# Nanobody variants against a clostridial thioredoxin

Target, thioredoxin from Clostridia: MSKVVELTKENFEAEVLKAEGLVMVDFWSQKCEPCKALMPSVHELVEKNEGKAKFCSLDTTNNKRLAINQKVLGLPTIAFYKNGEKIAELVKDFAIEDVQAKLNELA

Starting nanobody, numbered sequentially rather than by an antibody scheme: QVQLVESGGGLVQSGDSLRLSCTASGRDVPYLDGGWYRQAPGKRRELVADIDEDGDIDYADSVKGRFTISRDNTKDTVYLQMNSLKPEDTAVYYCNAEHERDFWFYWGKGTQVTVSS

Co-folded model of the target and the binder:
């Protein structure tokens, strides 16, 4: 069973910014239909890539502040962090294959 | 195309009040599920206050009890009432909104607030 860490304003720093190694964060919201359409594929990707990164999810519906502080431009966004820095991101018009390719590049 | 326009900034003295306004205009005016951010010279942009579509409000700790965010959907306007201003409140204040149809985060050009001691 793969694990995706649910991010909040209370744990974002510890789980993402202070984590060692590669972290992948899925930024989405309850009203974002393209985000929700992508979710099953993201869950499958997480299961198939266990150990390659720490996988996190941020529901921005009531946490938009966190997304804006991370310079997220819009939704959906998949962002990659290493050593407390956002080192890559995919914004809006991407497919799950793009996520897999980026993960392979950075892992 | 959406435009956010801030107004109400200026130079005031410590202890004074100001009211900022952010008005959305354009063809598909966004739902004003957004808020106010500020950036002082040499510092990162930080949250001041944010109001979501359900009316739930979040304030930065540094402004709680002094600032009040509110929204008038009949005017597509979000307000920030700033009371008991301090020199550390000096910054450019930006409003932000998320467009419900395209999910981009939109920003205004900013309005300067300067609080002298």
């Amino acid at each position: 069973m793969s694990k995706v860490v649910e991010l909040t304003k209370e744990n974002f720093e510890a789980e993402v910014l202070k984590a060692e190694g590669l972290v992948m964060v899925d930024f989405w919201s309850q009203k974002c239909e393209p985000c929700k359409a992508l979710m099953p594929s993201v869950h499958e990707l997480v299961e198939k890539n266990e150990g390659k990164a720490k996988f996190c999810s941020l529901d921005t519906t009531n946490n938009k502040r966190l997304a804006i502080n991370q310079k997220v431009l819009g939704l959906p966004t998949i962002a990659f962090y290493k050593n407390g820095e956002k080192i890559a991101e995919l914004v809006k018009d991407f497919a799950i294959e793009d996520v897999q390719a980026k993960l392979n590049e950075l892992a | 195309q959406v435009q956010l326009v801030e107004s109400g900034g200026g130079l005031v003295q410590s202890g004074d009040s100001l009211r900022l306004s952010c008005t959305a205009s354009g063809r598909d005016v966004p739902y004003l599920d957004g808020g106010w951010y500020r950036q002082a010279p040499g510092k990162r942009r930080e949250l001041v206050a944010d109001i979501d579509e359900d009316g739930d409000i979040d304030y930065a700790d540094s402004v709680k009890g002094r600032f009040t965010i509110s929204r008038d959907n009949t005017k597509d306007t979000v307000y920030l009432q700033m009371n008991s201003l301090k020199p550390e409140d000096t910054a450019v204040y930006y409003c932000n909104a998320e467009h419900e149809r395209d999910f981009w985060f939109y920003w205004g050009k900013g309005t300067q607030v300067t609080v002298s001691s």

All structures here were modeled, so every effect on binding is a prediction, not a measurement.

## CDR3 and its CDR1 neighbors

The first variant combined p.Asn96Ser and p.Ala97Ser in CDR3. Asn96 had hydrogen-bonded to target Lys64, which Ala97 only grazed. It scored below the starting design, which remained the baseline. The model could not place it reliably, so its contacts were unknown. Serine is shorter than asparagine and may have fallen short of the lysine.

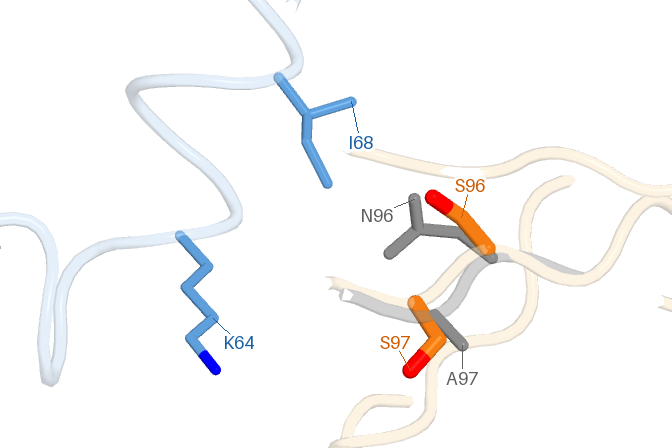
Mutations p.Asn96Ser and p.Ala97Ser near target Lys64 and Ile68, with old side chains gray, new ones orange and target residues blue. Throughout, dashed lines are the polar contacts of just the one model drawn; the discussion ignores those that don't recur across predictions.

Next came p.Gly34Leu in CDR1, p.Asp52Leu in CDR2 and p.Phe105Ala in CDR3. Gly34 had brushed target Lys64, and Asp52 target Asn62. Phe105 had packed against target Lys64, Ala67, Ile68 and the Val72–Leu75 loop, with a backbone hydrogen bond to Leu73. This variant also scored below the baseline and had no dependable placement. The lost ring was the obvious suspect, since a methyl group cannot cover the same surface, but the other mutations could have contributed.

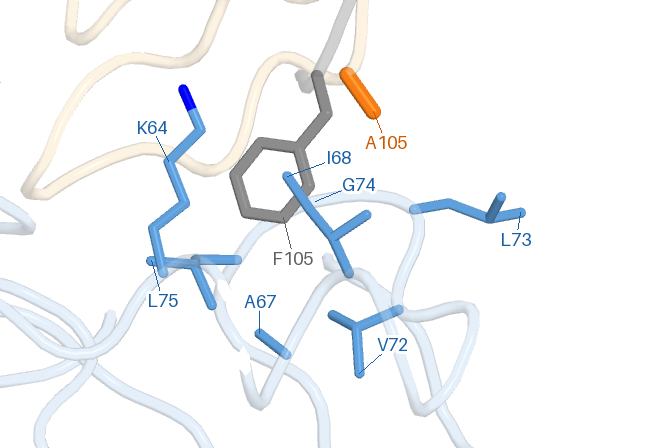
Mutation p.Phe105Ala, overlaid on the baseline pose, with target Lys64, Ala67, Ile68 and Val72–Leu75.

Another variant paired p.Asp33Pro in CDR1 with p.Trp104Glu in CDR3. The backbone of Asp33 had hydrogen-bonded to target Lys64, while Trp104 had rested on target Leu73, Val91 and Lys92. The pair scored below the baseline, with no trustworthy pose. Glutamate might pair with a lysine, but it would be a poor cover for leucine and valine. Proline could also have distorted CDR1.

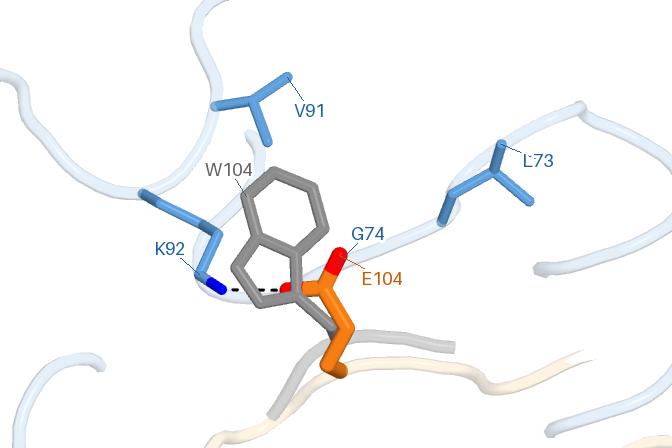
Mutation p.Trp104Glu beside target Leu73, Gly74, Val91 and Lys92.

Mutation p.Asp58Glu in CDR2 was tested with p.Glu100Leu and p.Phe103Met in CDR3. Asp58 had formed a salt bridge with target Arg65, and Glu100 had skimmed target Lys31. Phe103 had packed on target Lys31, Cys32, Pro34 and Leu75, bonding backbone to backbone with Leu75. The variant scored about level with the baseline and was not kept.

Glu58 preserved the salt bridge and packed on the arginine, while Leu100 still only skimmed Lys31. Met103 held Cys32, Leu75 and the backbone bond, although binder Asp33 lost its bond to Lys64. Keeping the charge at 58 and a hydrophobic group at 103 apparently sufficed.

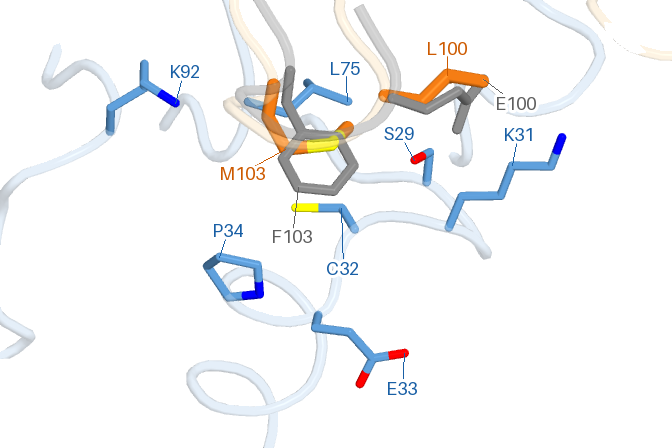
Mutations p.Phe103Met and p.Glu100Leu near target Lys31, Cys32, Pro34 and Leu75.

With p.Asp102Asn and p.Phe105Val, both changes fell in CDR3. Asp102 had used its backbone to hydrogen-bond to target Lys92, and Phe105 had spanned the target's Lys64–Ile68 helix and the adjoining loop. The result scored below the baseline and could not be positioned with confidence. Valine was perhaps too short for that span, and removing a negative charge near Lys92 may have added to the cost.

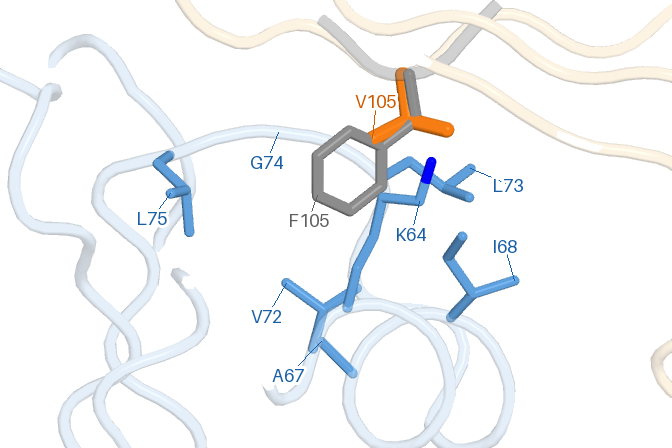
Mutation p.Phe105Val facing target Lys64, Ala67, Ile68 and Val72–Leu75.

The same p.Phe105Val was then joined by p.Gly34Lys, at the glycine that grazed target Lys64. Again the variant scored below the baseline, and its pose was uncertain. A new lysine could have repelled Lys64, but the shrinking of Phe105 was the common thread with the preceding variant.

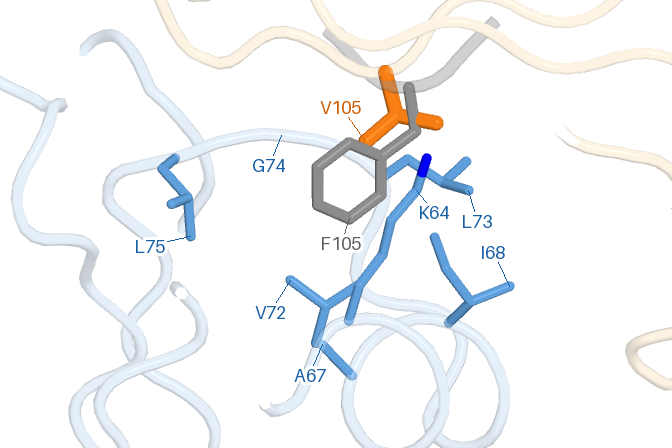
Mutation p.Phe105Val amid target Lys64, Ala67, Ile68 and Val72–Leu75.

## The loops around target Asn62 and Lys64

One variant brought together p.Asp33Pro, p.Asp52Thr and p.Asp58Glu. These aspartates had provided, respectively, a backbone bond to target Lys64, a glancing contact with Asn62 and a salt bridge with Arg65. It scored roughly even with the baseline, which stayed in place.

Glu58 kept the bridge, Pro33 and Thr52 made no persistent contact, and binder Glu53 stopped packing on target Lys31. Proline's apparent tolerance here made p.Trp104Glu the likelier culprit in their earlier pairing.

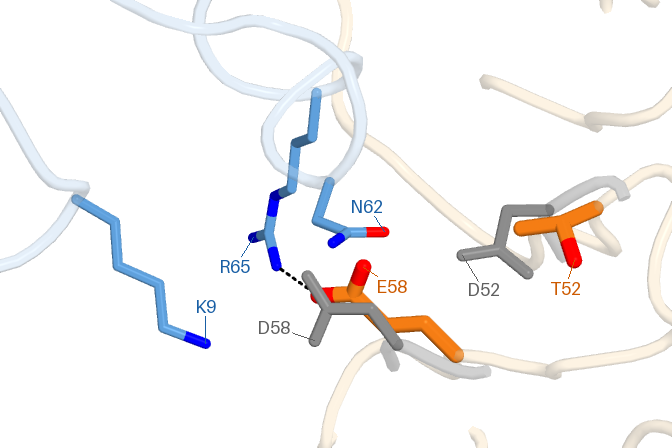
Mutations p.Asp58Glu and p.Asp52Thr near target Lys9, Asn62 and Arg65.

Mutations p.Asn96Gly, p.Glu100Asn and p.Trp104Tyr followed. They replaced the hydrogen-bond partner of target Lys64, a light contact with Lys31, and the indole lying on Leu73, Val91 and Lys92. Together they scored below the baseline and gave no reliable pose. Glycine has no side chain to offer Lys64, and tyrosine covers less surface than tryptophan, so either could have been responsible.

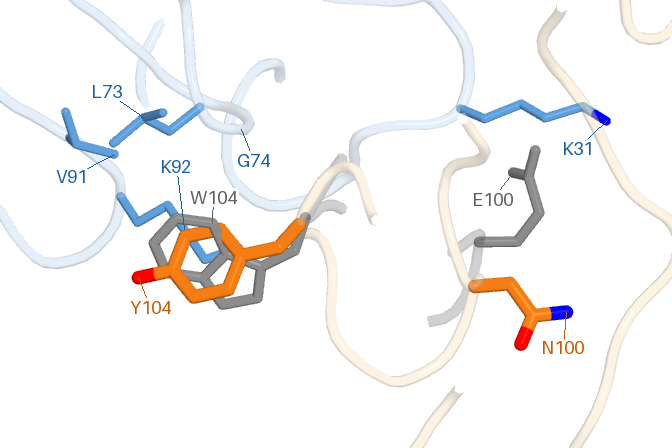
Mutations p.Trp104Tyr and p.Glu100Asn, overlaid on the baseline pose, near target Lys31, Leu73, Val91 and Lys92.

The next set was p.Asp28Gly and p.Asp33Pro in CDR1, with p.Asp52Gln. Asp28 had no lasting contact, Asp33 had its backbone bond to target Lys64, and Asp52 had barely reached target Asn62. This variant scored above the baseline and replaced it.

Gly28 stayed clear of the target, Pro33 kept the backbone bond, and Gln52 packed on Asn62. Binder Glu53 and Asp54 gained backbone hydrogen bonds to Asn62, and Glu53 also packed on target Thr61. The longer, neutral glutamine may have helped CDR2 settle against this polar loop, though it was not tested alone.

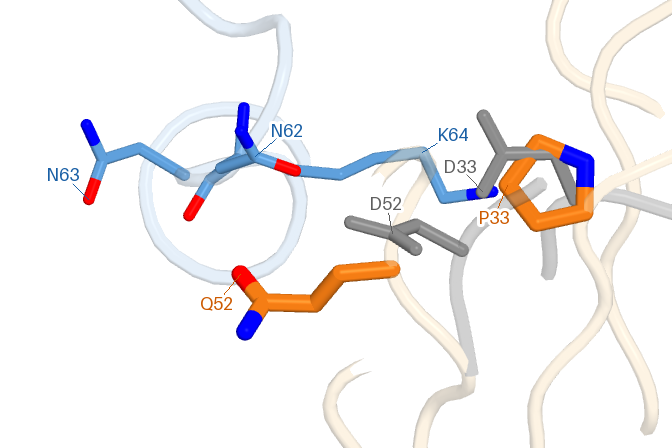
Mutations p.Asp52Gln and p.Asp33Pro beside target Asn62, Asn63 and Lys64.

On that background came p.Leu32Gly in CDR1 and p.Asp56Ser in CDR2, at positions with no steady hold on the target. The pair scored above the baseline and was carried forward. Neither new residue made a steady contact, but binder Asp50 gained a salt bridge with target Lys64. An indirect adjustment of the loops was plausible, although the contacts did not show how it arose.

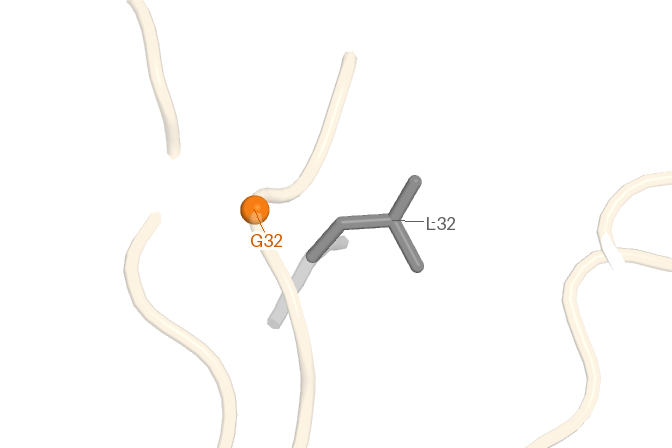
Mutation p.Leu32Gly, with no target residue close enough to be drawn.

CDR2 was then altered by p.Gln52Tyr and p.Asp58Gly. In the baseline, Gln52 packed on target Asn62 and hydrogen-bonded to the backbone of Asn63, while Asp58 bridged to Arg65. Scoring above that design, the variant became the new baseline.

Tyr52 lay along target Thr61 through Lys64 and hydrogen-bonded to the backbone of Lys64 and Arg65, whereas Gly58 only brushed Arg65. Binder Asp50 switched its salt bridge from Lys64 to Arg65, Phe105 gained packing on Lys64, and Glu53 let go of Thr61 and Asn62. Tyrosine offers both a broad ring and a hydroxyl, which probably suited this loop, while Asp50 may have compensated for the missing Asp58.

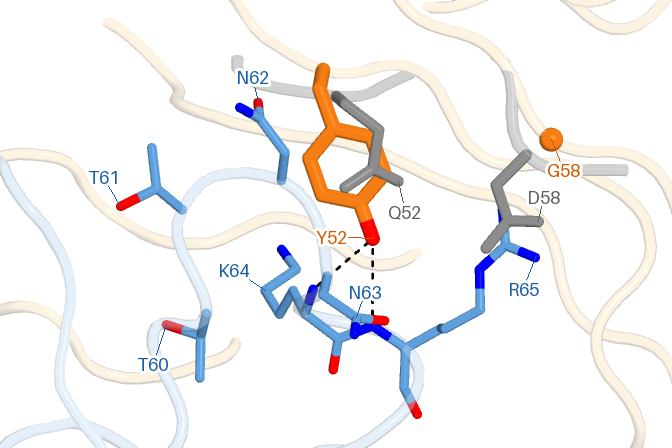
Mutations p.Gln52Tyr and p.Asp58Gly along target Thr60–Arg65.

## Contacts with target Lys31, Lys64 and Arg65

Mutations p.Glu100Leu and p.Phe103Met returned, this time with p.Gly34Ala. Gly34 now had no steady contact, Glu100 skimmed target Lys31, and Phe103 covered target Lys31, Cys32, Pro34 and Leu75. The combination scored above the baseline and was adopted.

Ala34 lightly touched target Lys64, Leu100 skimmed Lys31, and Met103 retained Cys32, Leu75 and the backbone bond. These contacts did little to explain the gain. Since the CDR3 pair had earlier been part of a level variant, the difference could have come from alanine stiffening CDR1 or from the changed background.

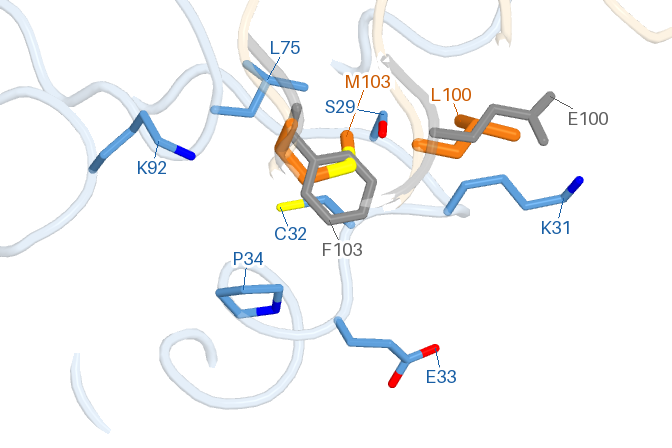
Mutations p.Phe103Met and p.Glu100Leu with target Lys31, Cys32, Pro34 and Leu75.

The reversion p.Gly58Asp was accompanied by p.His99Asn in CDR3. Gly58 had just reached target Arg65, and His99 had no regular partner. This variant scored above the baseline and took its place.

Asp58 recovered its salt bridge with Arg65, and binder Asp50 moved back to bridge and pack on target Lys64. Tyr52 exchanged its bond to the Arg65 backbone for one to Asn63, Pro33 lost its bond to Lys64, and Asn99 made no steady contact. Giving each basic residue its own carboxylate was the likeliest benefit, though an indirect effect of Asn99 remained possible.

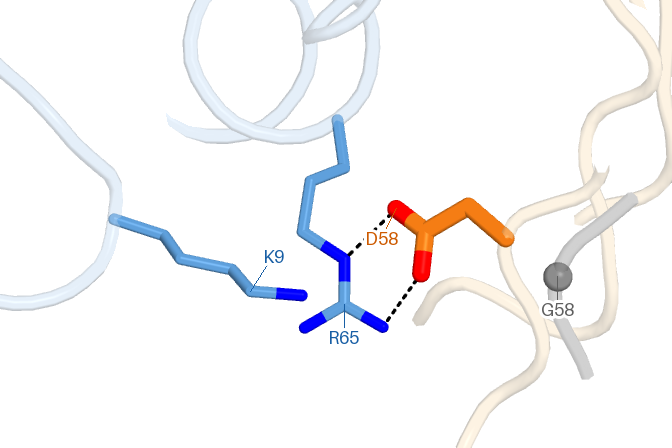
Mutation p.Gly58Asp near target Arg65 and Lys9.

Then p.Asp50Asn was paired with p.Asp102Tyr. Asp50 had packed on target Lys64 and formed a salt bridge with it, while the Asp102 backbone had bonded to target Lys92. The variant scored far below the baseline, and no convincing pose emerged. Asparagine keeps aspartate's shape but cannot form a salt bridge. Both mutations removed a negative charge near a target lysine, so neither could be blamed alone.

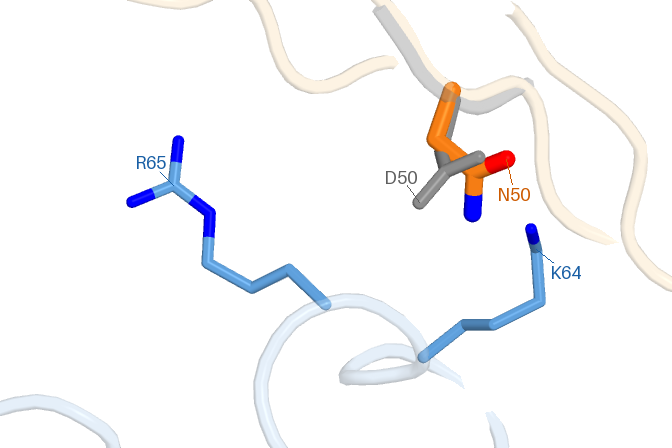
Mutation p.Asp50Asn, overlaid on the baseline pose, beside target Lys64 and Arg65.

## The aromatic positions of CDR2 and CDR3

Within CDR2, p.Tyr52Trp, p.Asp54Asn and p.Asp58Glu were made together. Tyr52 had lined target Thr61–Lys64 and bonded to the backbone of Asn63 and Lys64. Asp54 had hydrogen-bonded to target Asn62, and Asp58 had bridged to Arg65. The set scored far below the baseline.

Trp52 packed only on Asn62 and bonded to the Thr61 backbone, while Asn54 had no steady contact. Binder Ser56 lost a hydrogen bond to Asn62, Tyr59 lost a backbone bond to Arg65, and Asp50 stopped packing on Lys64. New contacts from binder Pro33 to Lys64 and Phe105 to Leu75 did not compensate. Glu58 kept its bridge and had been tolerated before, so suspicion fell on the bulkier ring, which lacks a hydroxyl, and on Asn54.

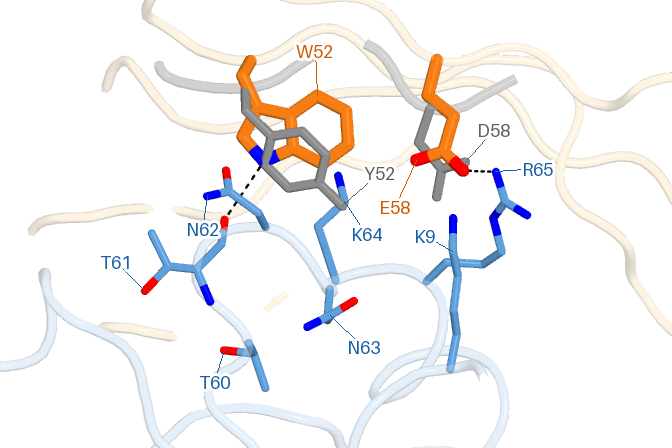
Mutations p.Tyr52Trp and p.Asp58Glu with target Lys9 and Thr60–Arg65.

In CDR3, p.Trp104Tyr was combined with p.Phe105Ile. Trp104 had covered target Leu73, Gly74, Val91 and Lys92, and Phe105 target Lys64, Ala67, Ile68 and Val72–Gly74. This pair also scored far below the baseline.

Tyr104 no longer reached Val91. Ile105 kept the backbone bond to Leu73 but lost Ala67, Val72 and Gly74, and binder Tyr52, Ser56 and Tyr59 lost hydrogen bonds as well. The smaller side chains seemed to underfill their sites and loosen the wider interface.

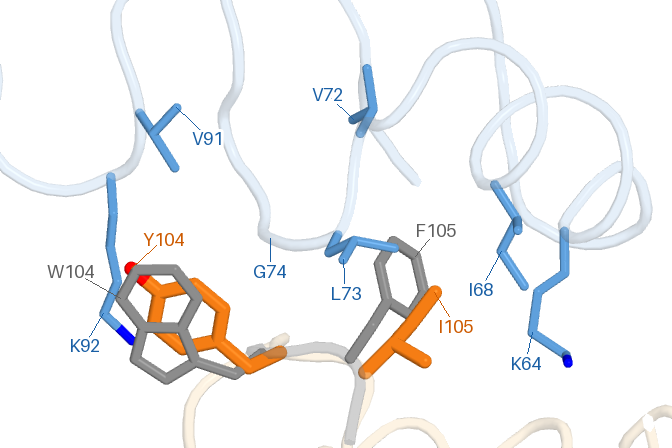
Mutations p.Phe105Ile and p.Trp104Tyr against target Lys64, Ile68, Val72–Gly74, Val91 and Lys92.

Mutation p.Phe105Ile was also tried with p.Tyr52Val, replacing both the ring between the target's helix and Val72–Gly74 loop and the ring along Thr61–Lys64. The variant scored far below the baseline.

Val52 packed only on Asn62, and Ile105 only on Ile68 and Leu73, with its backbone bond intact. Binder Asp50 lost its hold on Lys64, and Ser56 its bond to Asn62. Branched aliphatic side chains apparently could not match the reach of the rings.

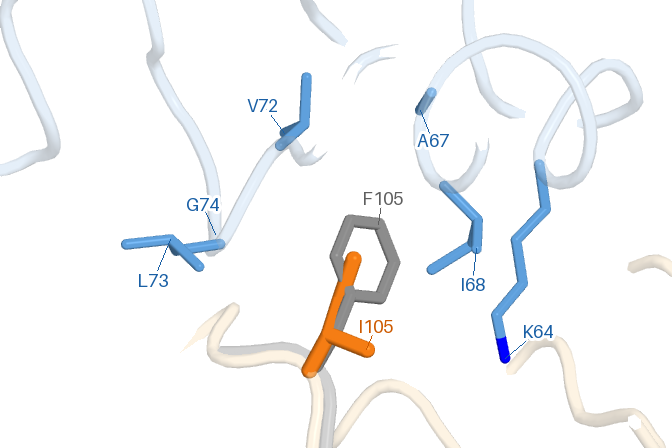
Mutation p.Phe105Ile facing target Lys64, Ala67, Ile68 and Val72–Gly74.

## What thioredoxin wants from a binder

The best design was the baseline established by p.Gly58Asp and p.His99Asn. It scored far above the start and had a confidently modeled interface. Its net changes were p.Asp28Gly, p.Leu32Gly, p.Asp33Pro, p.Gly34Ala, p.Asp52Tyr, p.Asp56Ser, p.His99Asn, p.Glu100Leu and p.Phe103Met.

Its sequence: QVQLVESGGGLVQSGDSLRLSCTASGRGVPYGPAGWYRQAPGKRRELVADIYEDGSIDYADSVKGRFTISRDNTKDTVYLQMNSLKPEDTAVYYCNAENLRDMWFYWGKGTQVTVSS

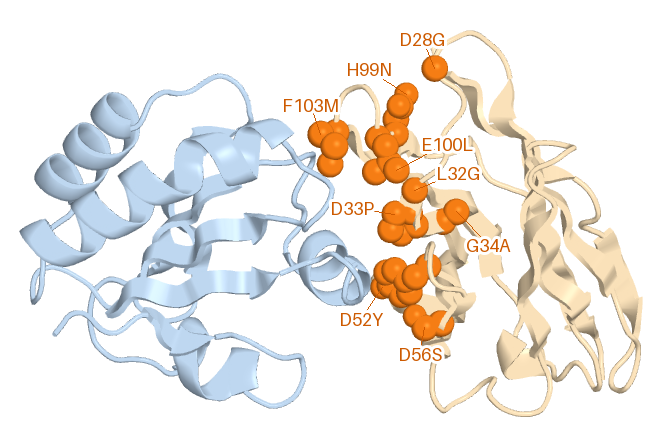
The whole final complex, with the target pale blue, the binder pale orange and side chains that differ from the start shown as orange spheres.

The predictions favored large aromatic side chains in CDR3: Phe105 between the target's Lys64–Ile68 helix and Val72–Gly74 loop, and Trp104 over Leu73, Val91 and Lys92. Binder position 103 accepted phenylalanine or methionine against target Cys32 and Leu75. Backbone bonds from positions 103 and 105 held the loop to target Leu75 and Leu73, while framework Tyr37 and Trp107 covered target Ile68.

In CDR2, they favored tyrosine at 52 along target Thr61–Lys64, with Asp54 and Ser56 hydrogen-bonding to Asn62. The target's basic residues were best met by carboxylates: Asp50 for Lys64, aspartate or glutamate at 58 for Arg65, and Glu53 for Lys31. Binder Asn96 gave Lys64 a further polar partner.

The changes to avoid, by these predictions, were shrinking binder positions 96, 104 or 105, replacing Tyr52 with tryptophan or valine, and removing the charge at 50 or 102. Because mutations were always tested in groups, these preferences remained inferences, best supported at Phe105, where every variant carrying a replacement scored below its baseline.